# Antibody side chains against 5-carboxymethyl-2-hydroxymuconate isomerase

This site on Shewanella 5-carboxymethyl-2-hydroxymuconate isomerase is a largely helical surface where glutamates and arginines lie among nonpolar side chains. An antibody Fv that covers it displaces water from both kinds of group, which is generally welcome for hydrocarbon but costly for a charge. All structures and binding effects described here are computed, and none is measured.

Target sequence: MPHCVIEYSAPLAELIDIPKLVKETHQGAIDSGLFESKAIKIRAHRCDDFLMGTEPDDNFIHIRLSIMPDRSNEQKTVLLERIYANIVALTSDVNSVTIEILDIDSQHYFKALAPS

Starting Fv: VH: EVQLVQSGAEVKKPGASVKVSCKASGYSFTDHIMHWVRQAPGQGLEWIGYILPEVGVTTYRRKFQGRVTMTADTSTSTVYMELSSLRSEDTAVYYCARQLDGIRSGRVLAYWGQGTLVTVSS VL: DVQVTQSPSSLSASVGDRVTITCRSSQSLERFRFGSSLSWYLHKPGKAPQLLIYEISNRLSGVPDRFSGSGSGTDFTLTISSLQPEDFATYYCQQSVMFGITFGQGTKVEIK

Predicted starting complex, target first:
């Protein structure tokens, strides 16, 4: 189930390894122990138009992870911690790194998987 | 009411291992991480690490990595902390502790076990 | 690792005195907003530590209002406005970050 969207300011495409950011974010979600690894889906979106309220050259990464609503606050905190632990080395020079956990509306969630 | 009840005092020889238990009640055991903290005689409080009981995921302070193992038994709502290769400086009171409910950020330890004295002497 | 240093290491004071204990972190708490906090504990020999103050300035229910916390960035203060006999104890600050917990080395408060 977990769906993850990584949004990043466009200059970061030349400063950090974005495919690795995706892989390390995925590994962080795995390291939380909360999900089956094959259920975690991650993608990154480059933001060409953005405004940081600080300096004009400042960059950001925002990670939004949507999950089923049955996790406790402490389980969500462990999830945040494991994701950040996996990306911290890659993102140490990024001015703003934020991660948010969102509960989905599980009653209106649909999934169809290809037969194996 | 949250209650954390620890196993009794232990006397060990250098090089041995000790396993301290912490039985939890009064809350949803699997929803909360459990911390371990120790205090050696004449010393301050020292955080050892935590475990997320539902899945057994752990974080240990680097000083203890390789010597500490935390496990959980969800059927008995009990967390265990095992410290190996004991030395005299491991003599301490060991506490389990659980976080305060309803805080917005950080890790704040409001519920504590009674402590378990572990003495390492030859 | 984040380091947390308390000052003073010990002090002696009389009942009724205003006591101030400081805590300094090697890293700003503002860097890790929603994943870090500073709290204060009281510890008496033979007893488990007691939480007094969480998230810098919030008193835990049942903590007397003579205890207050303040600070920001790297510098934090616990104040006891009028020291009572039961306040003889060692006090610890604790910084929490996403990777773990660090306690200060403690401040022993002795009442004359």
């Amino acid at each position: 189930m977990p769906h993850c969207v990584i949004e990043y300011s466009a200059p970061l495409a030349e400063l950090i390894d974005i495919p690795k950011l995706v892989k390390e974010t995925h590994q962080g979600a795995i390291d939380s122990g909360l999900f089956e690894s094959k259920a975690i889906k991650i993608r990154a979106h480059r933001c060409d138009d953005f405004l940081m309220g600080t300096e004009p050259d400042d960059n950001f990464i925002h990670i939004r992870l949507s999950i089923m609503p049955d996790r406790s606050n402490e389980q969500k905190t462990v999830l945040l911690e494991r994701i950040y632990a996996n990306i911290v080395a890659l993102t140490s020079d990024v001015n703003s790194v934020t991660i948010e956990i969102l509960d989905i509306d599980s009653q209106h969630y649909f999934k169809a998987l290809a037969p194996s | 009411e949250v209650q954390l009840v620890q196993s009794g005092a232990e006397v060990k020889k250098p090089g041995a291992s000790v396993k301290v238990s912490c039985k939890a009640s009064g809350y949803s055991f699997t929803d909360h991480i459990m911390h371990w903290v120790r205090q050696a005689p004449g010393q301050g409080l020292e955080w050892i690490g935590y475990i997320l009981p539902e899945v057994g995921v752990t974080t240990y302070r680097r000083k203890f990595q390789g010597r500490v193992t935390m496990t959980a038994d969800t059927s008995t709502s009990t967390v265990y902390m095992e410290l190996s290769s004991l030395r005299s400086e491991d003599t301490a009171v060991y506490y389990c502790a659980r976080q305060l409910d309803g805080i917005r950020s950080g890790r704040v330890l409001a519920y504590w076990g009674q402590g378990t004295l572990v003495t390492v002497s030859s | 690792d984040v380091q947390v240093t308390q000052s003073p290491s010990s002090l002696s004071a009389s009942v009724g005195d205003r006591v101030t204990i400081t805590c300094r972190s090697s890293q700003s708490l503002e860097r890790f907003r929603f994943g870090s906090s500073l709290s204060w504990y009281l510890h008496k020999p033979g007893k488990a530590p007691q939480l007094l103050i969480y998230e810098i300035s919030n008193r835990l229910s049942g903590v007397p209002d003579r205890f207050s916390g303040s600070g920001s960035g790297t510098d934090f203060t616990l104040t006891i406005s009028s020291l009572q006999p039961e306040d003889f104890a060692t006090y610890y600050c604790q910084q929490s970050v996403m990777f773990g917990i660090t306690f200060g080395q403690g401040t022993k408060v002795e009442i004359k």

Numbering is sequential along each chain and follows no antibody scheme. Binder residues are marked VH or VL. Each mutant is made from the incumbent, the best design so far, and compared with it.

## CDR-H1 and CDR-L1

The CDR-H1 replacement VH I33T is computed to be favorable and is carried forward. Isoleucine hydrogen-bonds to target E74 through its backbone alone. Threonine keeps that bond and adds one from its side chain, so the gain probably comes from offering the carboxylate a hydroxyl partner.

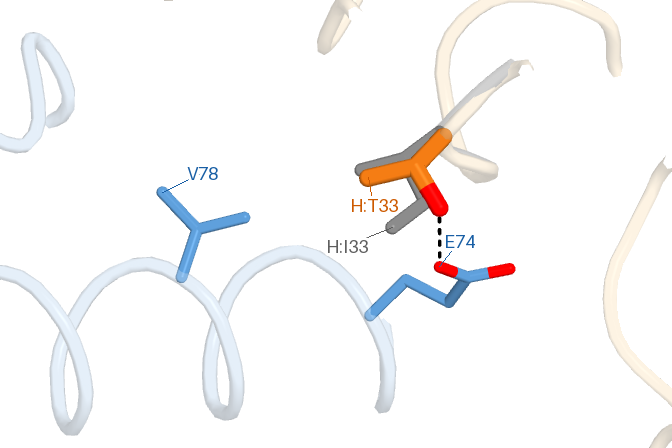
VH I33T beside target E74 and V78, with the old side chain gray, the new one orange and target residues blue. Only one of the repeated predictions is pictured each time, with dashes for its possible hydrogen bonds; the description keeps to bonds found in a majority of the models.

With VL R31Q, in CDR-L1, the modelled interaction gets stronger, and this mutant becomes the incumbent. The replacement removes a positive charge, but neither side chain holds a lasting contact with the target, so the contacts leave the gain unexplained.

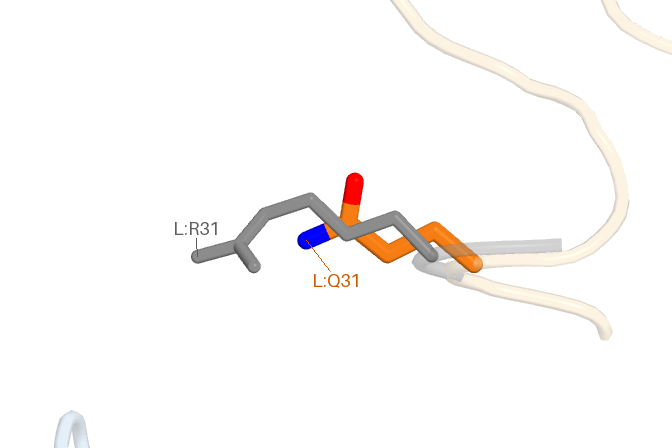
VL R31Q, with no target residue near enough to draw.

## CDR-H2 and the surrounding loops

Pairing VH Y50L with VH E54N in CDR-H2 has a negative predicted effect, and neither is kept. The tyrosine rests against target V78 and E81 and hydrogen-bonds to the latter, whereas leucine only grazes target E74. VH position 54 makes marginal contact before and after, and CDR-H1 loses backbone bonds to target S72 and Q75. Removing the tyrosine is a plausible cause, although the replacements are not tested separately.

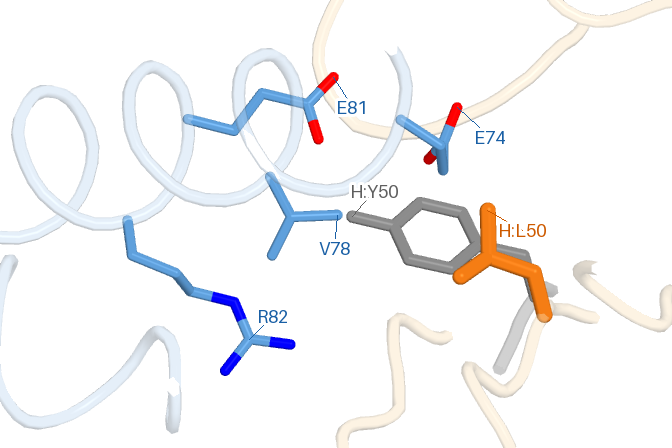
VH Y50L with target E74, V78, E81 and R82.

A mutant combining VH T58Q in CDR-H2 with VL M98L in CDR-L3 is computed to be unfavorable, so the incumbent stands. The backbone bond from VH position 58 to target R82 survives. The leucine lies against target E81, as methionine does, and also reaches target Y84. These contacts show no clear reason for the loss.

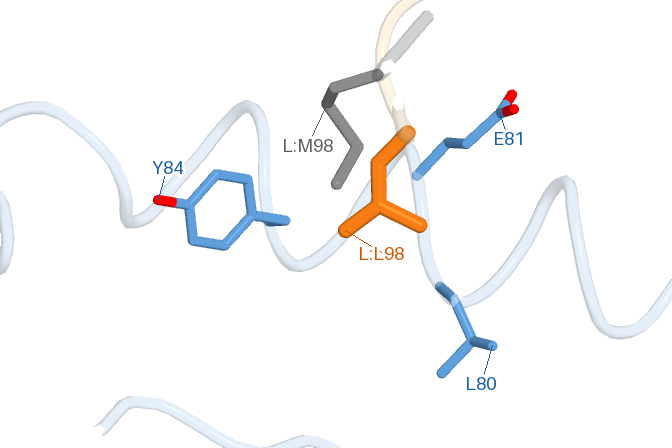
VL M98L with target L80, E81 and Y84.

When VH T59E in CDR-H2 accompanies VL F34V in CDR-L1, the modelled interaction gets much weaker, and both are dropped. In the incumbent, VH T59 hydrogen-bonds to target R82, while VL F34 has no persistent partner. The mutant cannot be placed reliably on the target, so its contacts are unknown and neither replacement can be singled out.

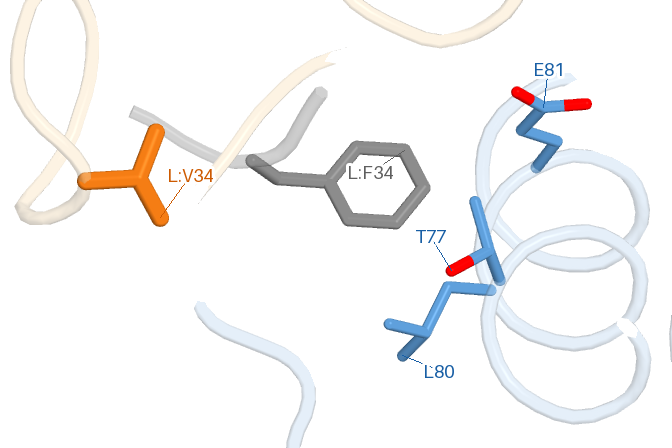
VL F34V near target T77, L80 and E81, with the mutant overlaid on the earlier design's pose.

For VH H32I in CDR-H1 together with VH T58W, the predicted effect is strongly negative, and the pair is rejected. Histidine both hydrogen-bonds to target E74 and presses against it, while isoleucine scarcely reaches it. Neighboring backbone bonds to target S72 and Q75 also disappear, although tryptophan preserves the backbone bond to target R82. This suggests a disturbed CDR-H1, without excluding a cost from the bulky tryptophan.

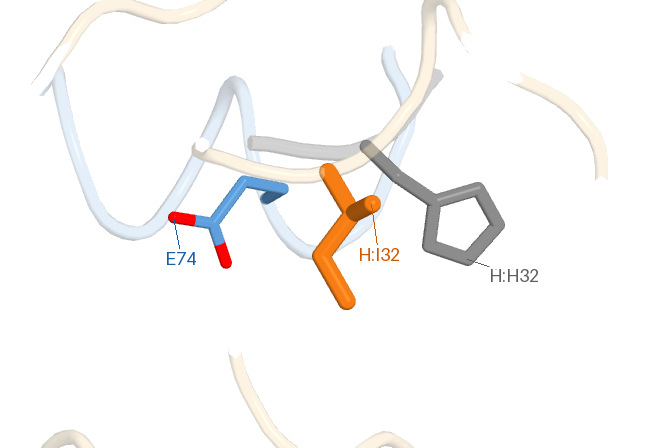
VH H32I beside target E74.

## CDR-H3 and CDR-H2

On its own, VH I103T in CDR-H3 is computed to be unfavorable and leaves the incumbent in place. The side chain becomes smaller and more polar, but neither version engages the target consistently, so direct contacts offer no explanation.

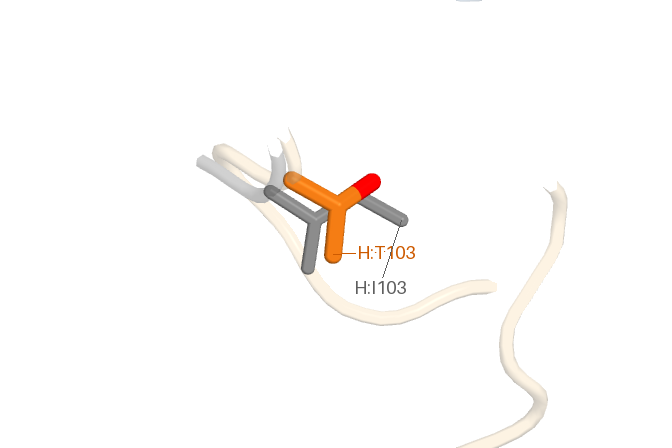
VH I103T, with no target residue within drawing range.

VH T59M makes the modelled interaction weaker, and threonine stays. Its hydrogen bond to target R82 gives way to simple packing, and CDR-H1 loses bonds to target E74 and Q75. New packing elsewhere, including against target S32 and V88, does not compensate. The arginine seems better served by a hydroxyl oxygen than by a long nonpolar side chain.

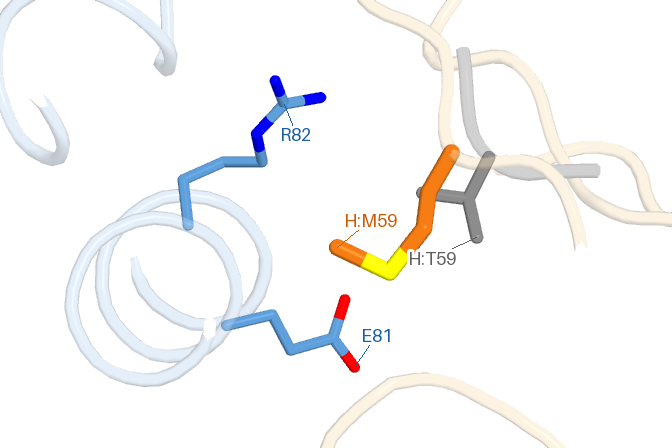
VH T59M with target E81 and R82.

The predicted effect of VH Q99L, in CDR-H3, is positive, and leucine joins the incumbent. Both side chains sit against target E74. In the mutant, VH D101 comes near that same negative charge and VL M98 loses its packing against target E81, neither of which looks helpful. Leucine may fit the glutamate's hydrocarbon stem better, but the contacts do not establish this.

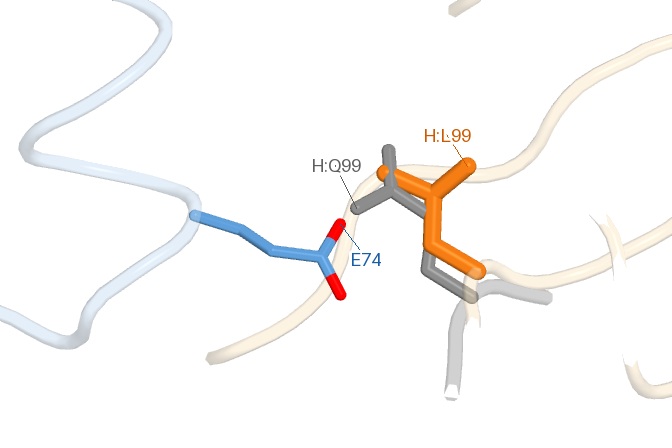
VH Q99L beside target E74.

In CDR-H2, VH V55D is computed to be highly unfavorable and is discarded. Valine nestles against target loop residues G33 and L34, whereas aspartate retains only the glycine contact. A carboxylate here probably pays for shedding water without finding a partner. A new contact between VL F34 and target L80 does not offset the loss.

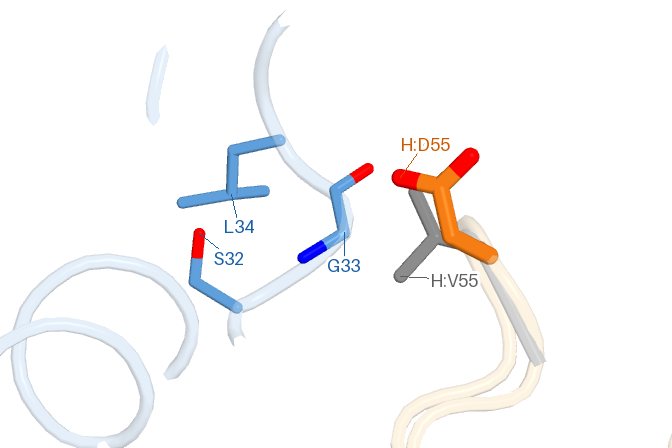
VH V55D with target S32, G33 and L34.

## The VH loops around target E74

With VH T33D, the modelled interaction gets much weaker, so threonine remains. The backbone bond to target E74 persists, but the hydroxyl's bond is lost and a negative charge now sits beside the glutamate. VH Y50 also loses its hydrogen bond to target E81. Side-chain chemistry plausibly accounts for all the variants here: threonine donates a hydrogen bond, isoleucine cannot, and aspartate repels.

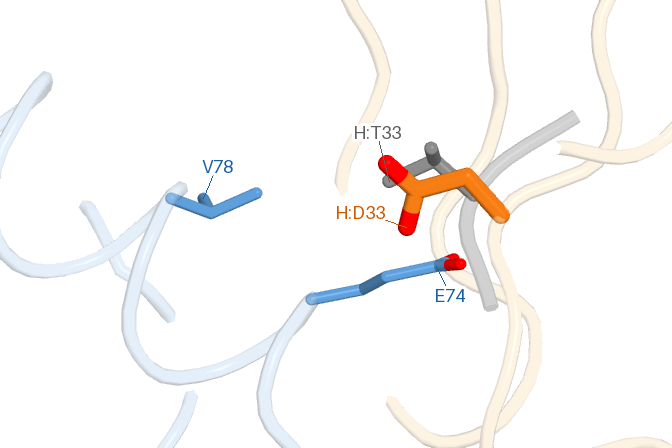
VH T33D with target E74 and V78.

Combining VH S28T in CDR-H1 with VH I103T has a positive predicted effect, and both are carried forward. Neither position contacts the target steadily before or after, although VL F34 now settles against target L80. The earlier result for VH I103T alone might point to VH S28T as the useful change. However, that replacement is never tested alone and the background now includes VH Q99L, so the credit stays with the pair.

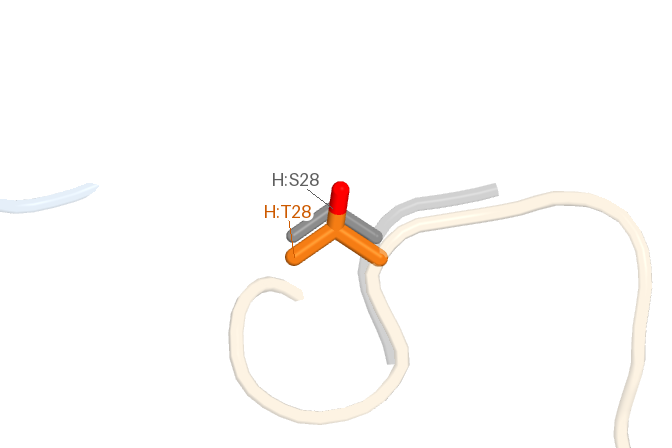
VH S28T, with no target residue close enough to show.

The CDR-H1 replacement VH D31G is computed to be unfavorable and is not adopted. Glycine keeps the backbone bond to target S72 but loses the packing that aspartate provides there. The bond from VH T30 to target Q75 and the salt bridge from VH E54 to target R71 also go. Lost packing and a more flexible loop may both contribute.

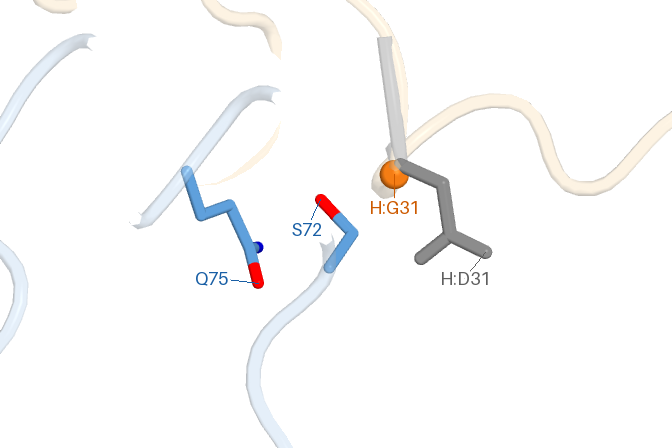
VH D31G with target S72 and Q75.

For VH H32Y, the predicted effect is negative, and histidine is retained. Tyrosine makes only glancing contact with target E74, in place of histidine's hydrogen bond and packing, and VH T33 loses its backbone bond to the same residue. Taken with the isoleucine-containing mutant, this suggests that histidine's size and bonding geometry suit the position.

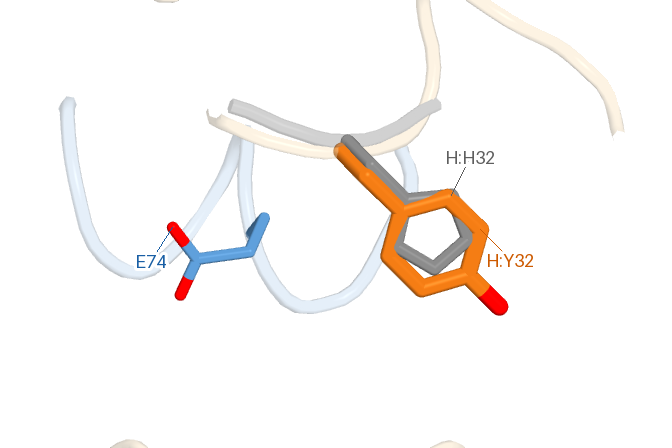
VH H32Y beside target E74.

Restoring glutamine through VH L99Q makes the modelled interaction much weaker, and the incumbent holds. Either side chain still lies against target E74, but packing is lost between VH Y50 and target E81 and between VL F99 and target T77. The exchange favors leucine in both directions, perhaps through its influence on how neighboring loops sit.

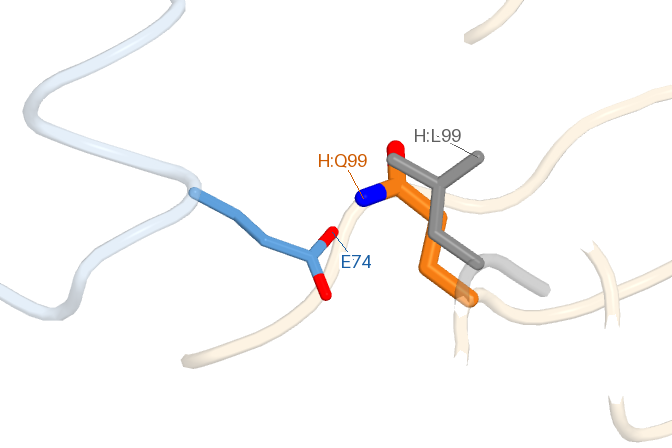
VH L99Q beside target E74.

## The whole interface

The best design carries VH S28T, I33T, Q99L and I103T, together with VL R31Q. Its modelled interaction is much stronger than that of the starting Fv, and its interface is predicted with confidence.

Final Fv: VH: EVQLVQSGAEVKKPGASVKVSCKASGYTFTDHTMHWVRQAPGQGLEWIGYILPEVGVTTYRRKFQGRVTMTADTSTSTVYMELSSLRSEDTAVYYCARLLDGTRSGRVLAYWGQGTLVTVSS VL: DVQVTQSPSSLSASVGDRVTITCRSSQSLEQFRFGSSLSWYLHKPGKAPQLLIYEISNRLSGVPDRFSGSGSGTDFTLTISSLQPEDFATYYCQQSVMFGITFGQGTKVEIK

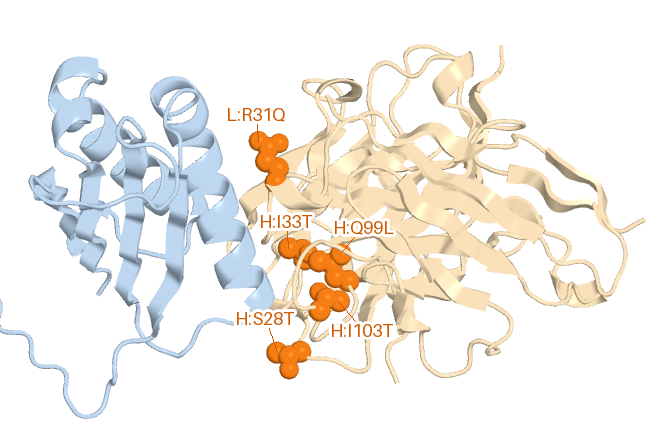
The final complex, with the target pale blue, the binder pale orange and side chains that differ from the start shown as orange spheres.

Around target E74, the predictions favor a small hydroxyl donor at VH 33, histidine at VH 32 and leucine at VH 99. Nearby, they prefer aspartate to glycine at VH 31, where CDR-H1 meets target S72. In CDR-H2 they favor nonpolar valine at VH 55 against the target G33 loop and hydrogen-bonding threonine at VH 59 beside target R82. Tyrosine at VH 50, spanning target V78 and E81, also appears worth keeping, on the evidence of a paired replacement.

The final model also has VH L52 against target Q75 and V78, a salt bridge from VH R107 to target E81, and nonpolar VL F34, M98 and F99 over the patch around target L80 and Y84. No mutant isolates their contributions.

The predictions disfavor aspartate at VH 33 or VH 55, and they generally disfavor giving up a side-chain hydrogen bond to one of the target's charged residues. Positions without direct contact also shift the computed outcome, so replacements there are best judged in the background where they will be used.